Side-chain replacements in a minibinder against a penicillinase repressor

The target is a penicillinase repressor from Planctomycetota, or possibly one domain of it. The site is a helical surface with adjoining loops and strands, and the binder is a 68-residue minibinder with three helices.

Target sequence: MSETDPSPRELDVLKALWELGSGSVREVHQRMCPDGELAFNTIQTLLRIMETKGLVRHRADGRTFVYEPTYSRDRVTSRLLHRTFDGALDQVVLSLLQVKDASESELRELERLIAAARKRKAAEGEPGSKGG

Starting binder: MRKYTREEALAELEEMWKEYGGDKPFETYLAELYADLQGHGPETEDEFLNLLAVFYEEEKEYIEAANR

Structure prediction before any mutation:
Amino acid sequence: MSETDPSPRELDVLKALWELGSGSVREVHQRMCPDGELAFNTIQTLLRIMETKGLVRHRADGRTFVYEPTYSRDRVTSRLLHRTFDGALDQVVLSLLQVKDASESELRELERLIAAARKRKAAEGEPGSKGG
Amino acid sequence: MRKYTREEALAELEEMWKEYGGDKPFETYLAELYADLQGHGPETEDEFLNLLAVFYEEEKEYIEAANR
Repeated sequence: MSETDPSPRELDVLKALWELGSGSVREVHQRMCPDGELAFNTIQTLLRIMETKGLVRHRADGRTFVYEPTYSRDRVTSRLLHRTFDGALDQVVLSLLQVKDASESELRELERLIAAARKRKAAEGEPGSKGG
Repeated sequence: MRKYTREEALAELEEMWKEYGGDKPFETYLAELYADLQGHGPETEDEFLNLLAVFYEEEKEYIEAANR
């Protein structure tokens, strides 16, 4: 059926835009396809299609359309992870930790992030808390 | 969205091909675009040709308006 989530290729476009902040078709193409993997018109057409799906927006800047993502990396990534792992967060973490050479300091950063998430969950359960 | 006849769409796309197509034959250029865009919108070849023609015409109109 019809979906609003990005395809893998559309996600690659979004990754380029999240890194650029915003970008013209040429800038997105250069970031995604430094070796000419896809034609310029493929990226141009894809951005226009993605705009009809609400994944990107454009504005005019002189003679050029400048595109920006509609949604943050966190929002899109969150949605995709839920679909891929069906909420199995341990599998997500294990997959990320397969990256070799995670330093002890990087592991401590991950522990802090998990602790913060647990703290937010505990606050959501308190009747007098606004959470915000 | 404007509807082009197949003839009108192909005429627009020949102009696009002359600008962006490089060394590829026209038919190969269109076939590669169609293959690369499968699953991203148009479900038939006629819808695909029309979509590209609309987008290319809009690009030309925008550039013309920006030069005024």

All structures and binding effects here come from computation, not experiment. Each trial makes replacements in the reference, the best binder so far, which at first is the starting design.

Binder F55, in helix 3, lies against target T45, R48 and I49. If the reference acquires F55E, which way does predicted binding move? Downward, most likely. The variant cannot be placed reliably on the target, perhaps because a charged carboxylate is a poor substitute for a ring covering nonpolar atoms, even with an arginine nearby.

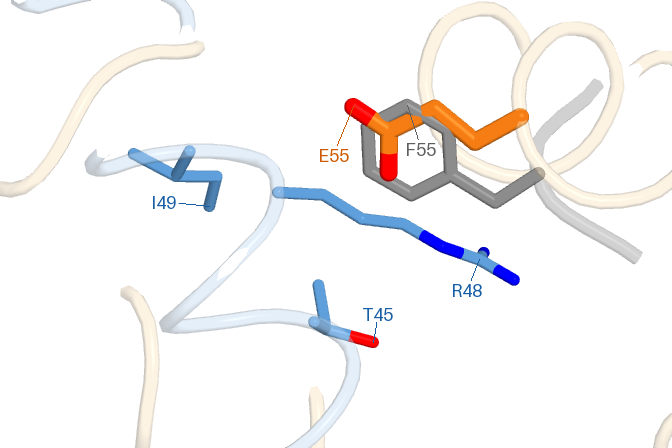
F55E, with the old side chain in gray, the new one in orange, and target T45, R48 and I49 in blue. The close-ups each come from a single predicted structure, whose polar contacts are dashed; the text follows the consensus of the predictions, so the two can differ.

Binder Y62, further along helix 3, touches target A60, R63 and F65 and hydrogen-bonds to the backbone of target G62. Does Y62E improve predicted binding? Yes. The glutamate hydrogen-bonds to target H58 and rests against both H58 and F65, while binder E59 gains contact with that same phenylalanine. The new polar partnership probably outweighs the lost ring contacts. Y62E is carried forward.

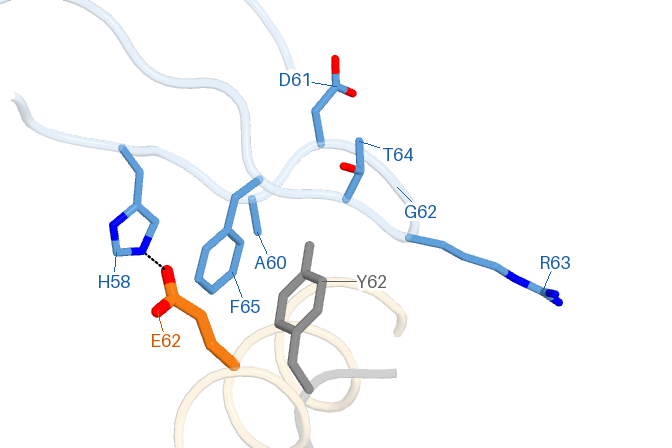
Y62E beside target H58, A60, G62, R63 and F65.

Binder E62 now engages target H58 and F65. Is E62T tolerated without loss of predicted affinity? No, affinity is expected to fall. Threonine touches only target F65 and seems too short to reach the histidine, so the reference keeps E62.

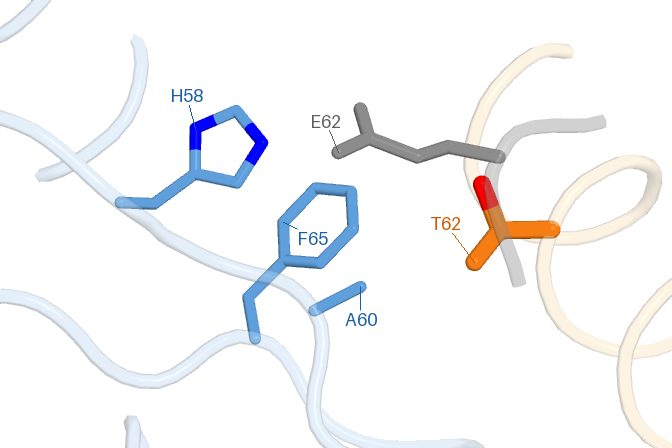
E62T with target H58, A60 and F65.

Binder E59 hydrogen-bonds to target Q44 and touches target F65, one turn from binder E62 and its bond to target H58. Is E59R/E62Q harmful or helpful to the modelled complex? Very harmful. No dependable arrangement emerges. Reversing one negative charge and removing another near target R48 may be unfavorable, but the trial cannot apportion the blame.

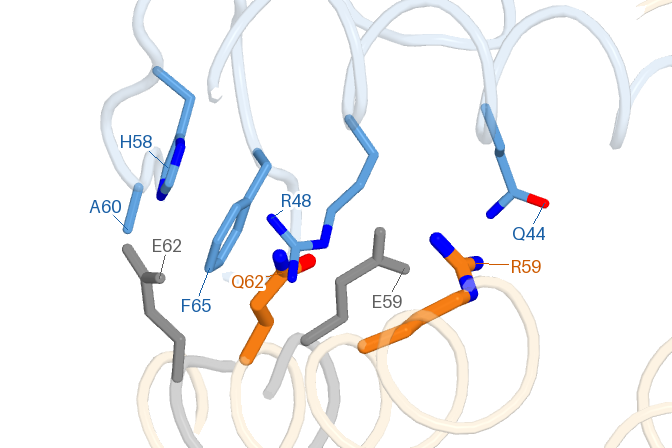
E59R/E62Q with target Q44, R48, H58 and F65.

Binder D36, in helix 2, makes a backbone hydrogen bond with target R9, touches target L38 and hydrogen-bonds to target T42. Binder N67, at the end of helix 3, bonds to the backbone of target G62. Where would D36L/N67L take predicted binding? Sharply downward, with no convincing placement on the target. Leucine side chains cannot form hydrogen bonds, so either replacement could be removing a polar anchor.

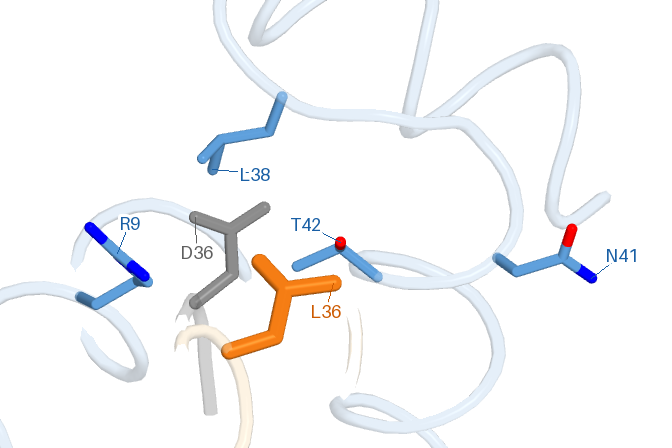
D36L, with the variant laid onto the earlier design's pose, near target R9, L38, N41 and T42.

Binder Y29, in helix 2, leans on target N41 and hydrogen-bonds to it. Does Y29Q improve binding? No, it is predicted to make binding worse. Glutamine holds no lasting contact, and its neighbors shift. Binder W17, L33 and H40 gain packing with target N41, T45 and S7, respectively, while binder L33, L37 and H40 lose it with target N41, T42 and R9. The ring may help seat this whole region.

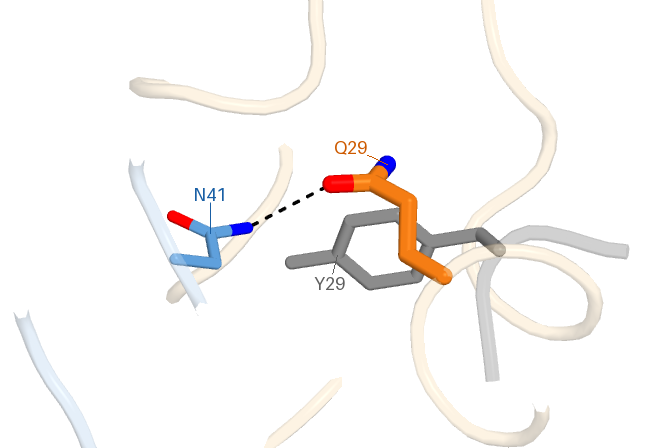
Y29Q next to target N41.

Binder Y29 thus keeps its bond to target N41, while binder Y34, in the same helix, has no regular partner on the target. Is Y29F/Y34F tolerated without loss of affinity? Yes, and predicted affinity even improves. Binder F29 still rests on target N41 without the hydrogen bond, and F34 stays out of contact. This suggests that the ring matters more than the hydroxyl at position 29, although neither replacement can be credited alone. Both join Y62E in the reference.

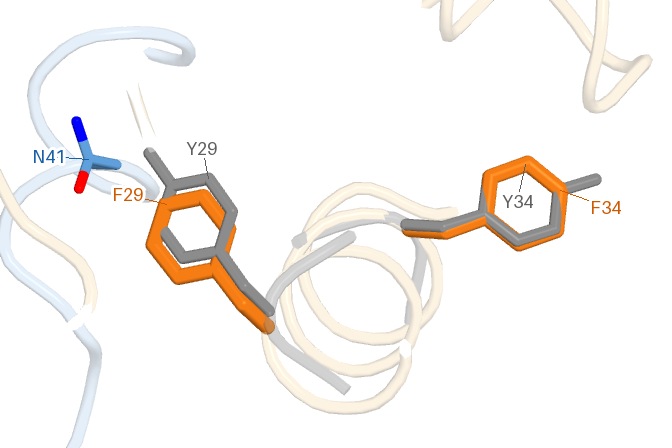
Y29F/Y34F, drawn with target N41.

In this updated reference, binder E62 still meets target H58 and F65. Is E62T harmful or helpful here? Strongly harmful, by prediction. Threonine again keeps only target F65. This time binder E59 also loses target F65, and binder I63 loses target T64 and F65, a wider loosening that may explain the larger penalty.

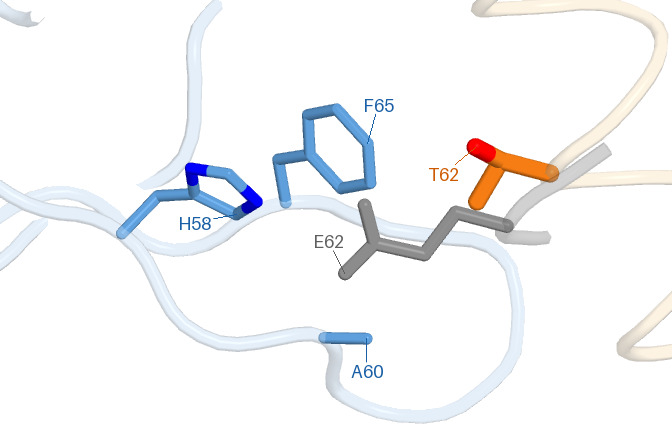
E62T alongside target H58, A60 and F65.

Binder L52, in helix 3, sits against target T45. Supposing the reference takes on L52Y, which direction does modelled binding move? Far downward. The variant finds no trustworthy binding position, possibly because the longer, rigid tyrosine does not fit where leucine meets the target helix.

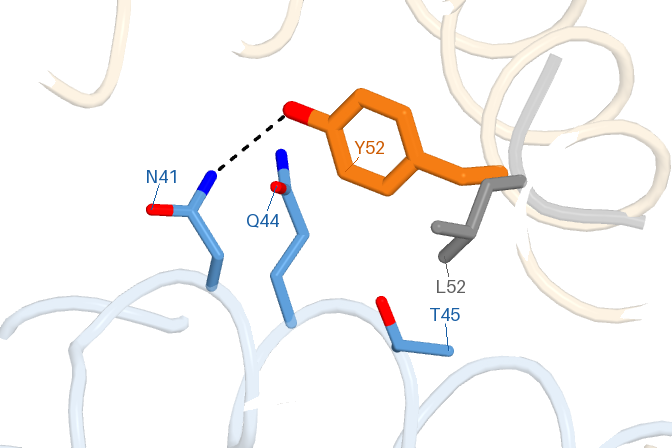
L52Y with target N41, Q44 and T45.

Binder E57, also in helix 3, makes no sustained contact with the target. Does E57R improve predicted binding? Yes. Arginine makes none either, though binder M16 in helix 1 now touches target N41. The contacts offer no direct explanation; a change in the acidic binder's overall charge is one possibility. E57R is carried forward.

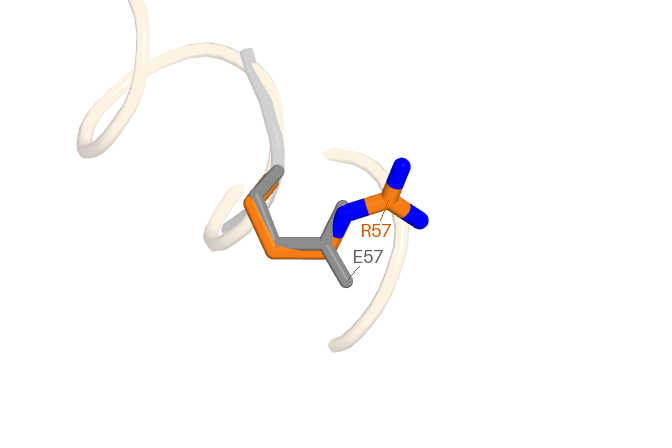
E57R, with no target residue close enough to be drawn.

Near the end of helix 3, binder I63 lies against target R63, T64 and F65, while binder A66 only grazes target A60. Is I63W/A66I tolerated without loss of affinity? No, predicted affinity is lost. Tryptophan keeps the same partners, and the new isoleucine reaches target A60 and F65. These contacts do not explain the loss, although the combined bulk may fit awkwardly.

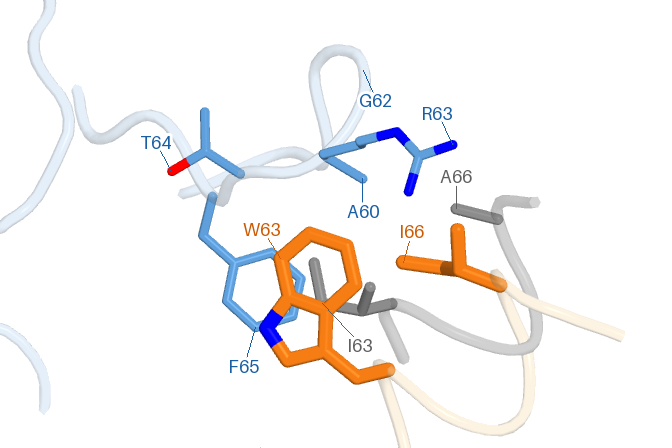
I63W/A66I with target A60, R63, T64 and F65.

Binder F29 presents its ring to target N41. Does F29I harm or help the modelled complex? It harms it greatly. Isoleucine has no stable contact with the target, and binder Y20 loses target N41 too. Being hydrophobic is apparently not enough here; the reach and flat face of a ring seem to matter.

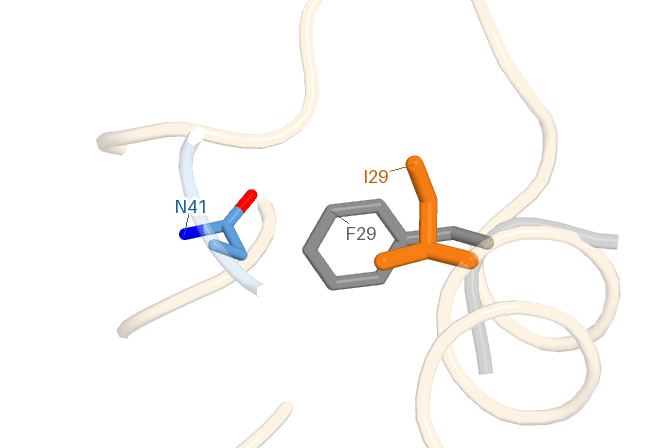
F29I beside target N41.

Binder A66 just brushes target A60. If the reference acquires A66I alone, where does predicted binding go? Probably nowhere; it stays about level. Isoleucine settles against target A60 and G62, and binder E62 also picks up target A60, yet the extra contact brings no clear benefit, and A66 stays. The loss with I63W/A66I therefore probably comes from the tryptophan or from the combination.

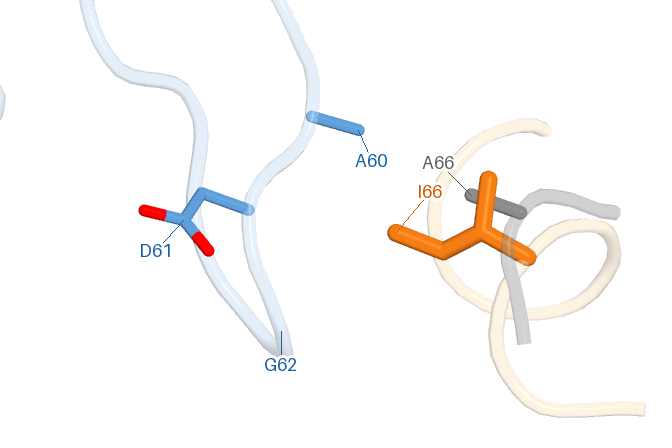
A66I with target A60, D61 and G62.

Binder E62 engages target H58 and F65, and binder I63 covers target R63, T64 and F65. Does E62D/I63M improve binding? No, predicted binding is far worse. Aspartate keeps only target F65, and methionine lets go of target T64. Aspartate has glutamate's charge but is one carbon shorter, which points to reach as the problem, though the methionine may contribute.

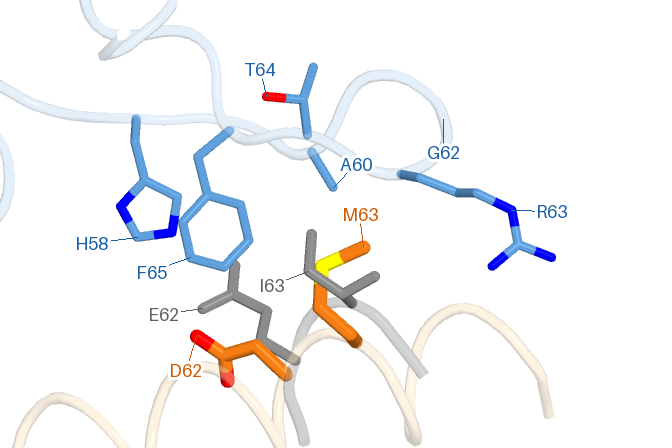
E62D/I63M with target H58, R63, T64 and F65.

Binder D36 sits among target R9, L38 and T42. Can the reference accept D36H without losing affinity? No, the predicted loss is large, and the variant's position on the target is uncertain. A bulkier, mostly neutral ring probably cannot reproduce the small carboxylate's bond to target T42. This also fits the result for D36L/N67L.

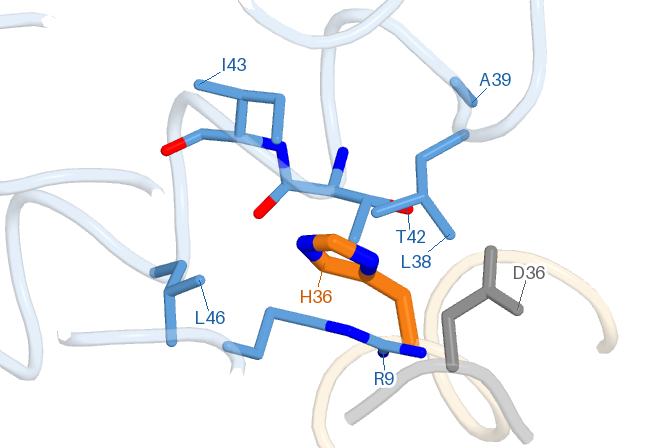
D36H, with the variant laid onto the earlier design's pose, near target R9, L38, T42 and L46.

Binder F29 shares target N41 with binder M16 and Y20. Is F29S harmful or helpful to the computed complex? Severely harmful. Serine makes no persistent contact, and both helix 1 residues lose target N41 as well. As with glutamine and isoleucine, removing the ring appears to disturb the neighbors too.

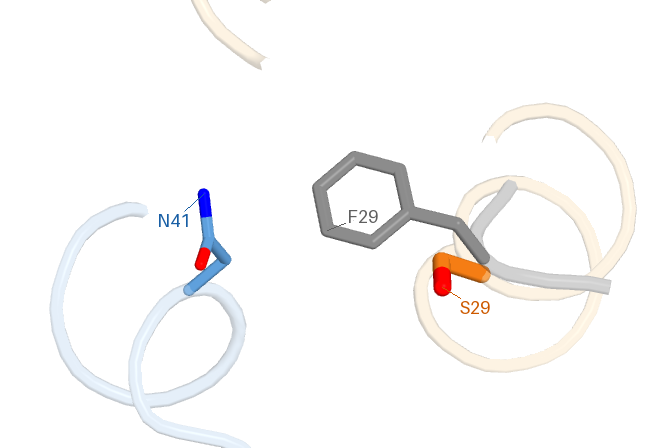
F29S with target N41.

Binder E62 lies along target H58 and F65, bonding to the histidine. Which way would E62V move predicted binding? Steeply downward. Valine retains only target F65, as threonine and aspartate do. Whether nonpolar, polar or charged, these shorter side chains miss target H58, the likely common cause of their losses.

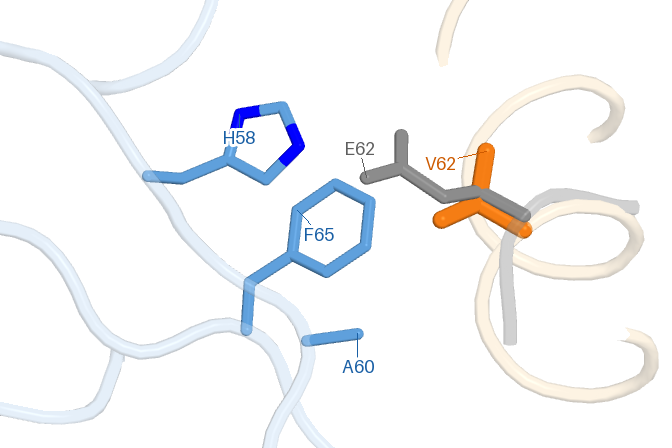
E62V near target H58, A60 and F65.

Binder M16 touches target N41, and binder F55 spans target T45, R48 and I49, with a backbone hydrogen bond to that arginine. Does M16S/F55Q improve binding? No, it is predicted to make binding much worse. Serine hydrogen-bonds to target N41. Glutamine bonds to target T45 and the backbone of target Q44 and still touches target R48, but leaves target I49. The new hydrogen bonds apparently do not repay the lost nonpolar packing, although the two replacements cannot be judged separately.

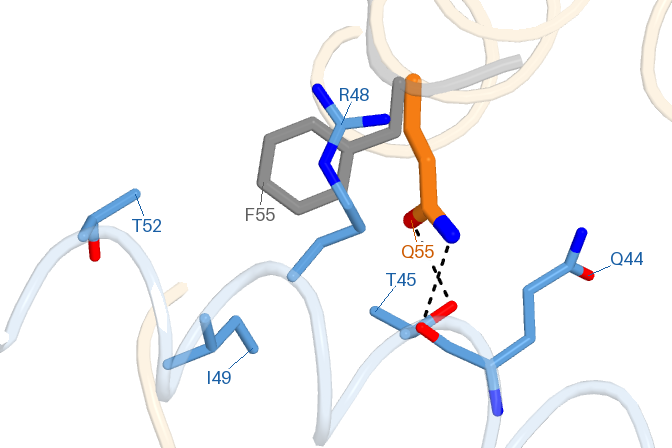
F55Q with target Q44, T45, R48, I49 and T52.

The best design overall carries Y29F/Y34F/E57R/Y62E. It is predicted to bind far better than the start, and its interface is modelled with confidence.

Final binder: MRKYTREEALAELEEMWKEYGGDKPFETFLAELFADLQGHGPETEDEFLNLLAVFYREEKEEIEAANR

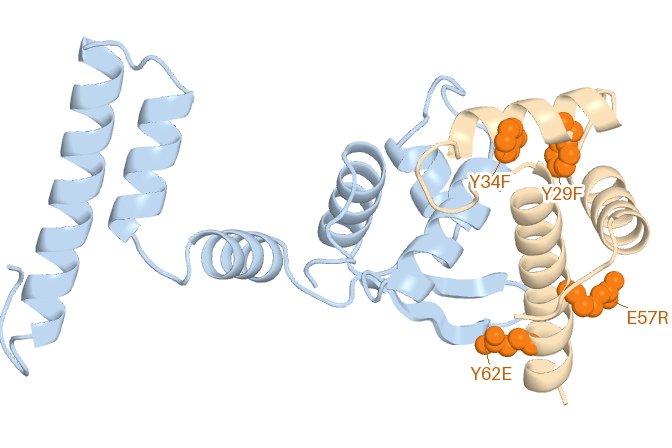
The whole final complex, with the target in pale blue, the binder in pale orange and the side chains that differ from the start as orange spheres.

The predictions favor a binder with a nonpolar center and polar anchors on either side. Binder L37, L51, L52 and F55 cover the target helix around T45, L46 and I49, with leucine preferred to tyrosine at 52 and phenylalanine to a polar side chain at 55. Target N41 is best served by an aromatic ring at binder position 29, accompanied by M16, Y20 and L33.

On one side, the predictions favor aspartate at binder position 36, bonded to target T42. On the other, they favor glutamate at 62, long enough to reach target H58, with isoleucine beside it at 63. Binder H40, E58, E59 and N67 add polar links to target S7, R48, Q44 and G62, respectively, though none is tested alone. Away from the contacts, arginine is favored over glutamate at binder position 57. The changes to avoid are shortening 62, removing the rings at 29 or 55, putting larger uncharged residues at 36, and adding bulk or hydrogen bonds on the assumption that more contact means stronger predicted binding.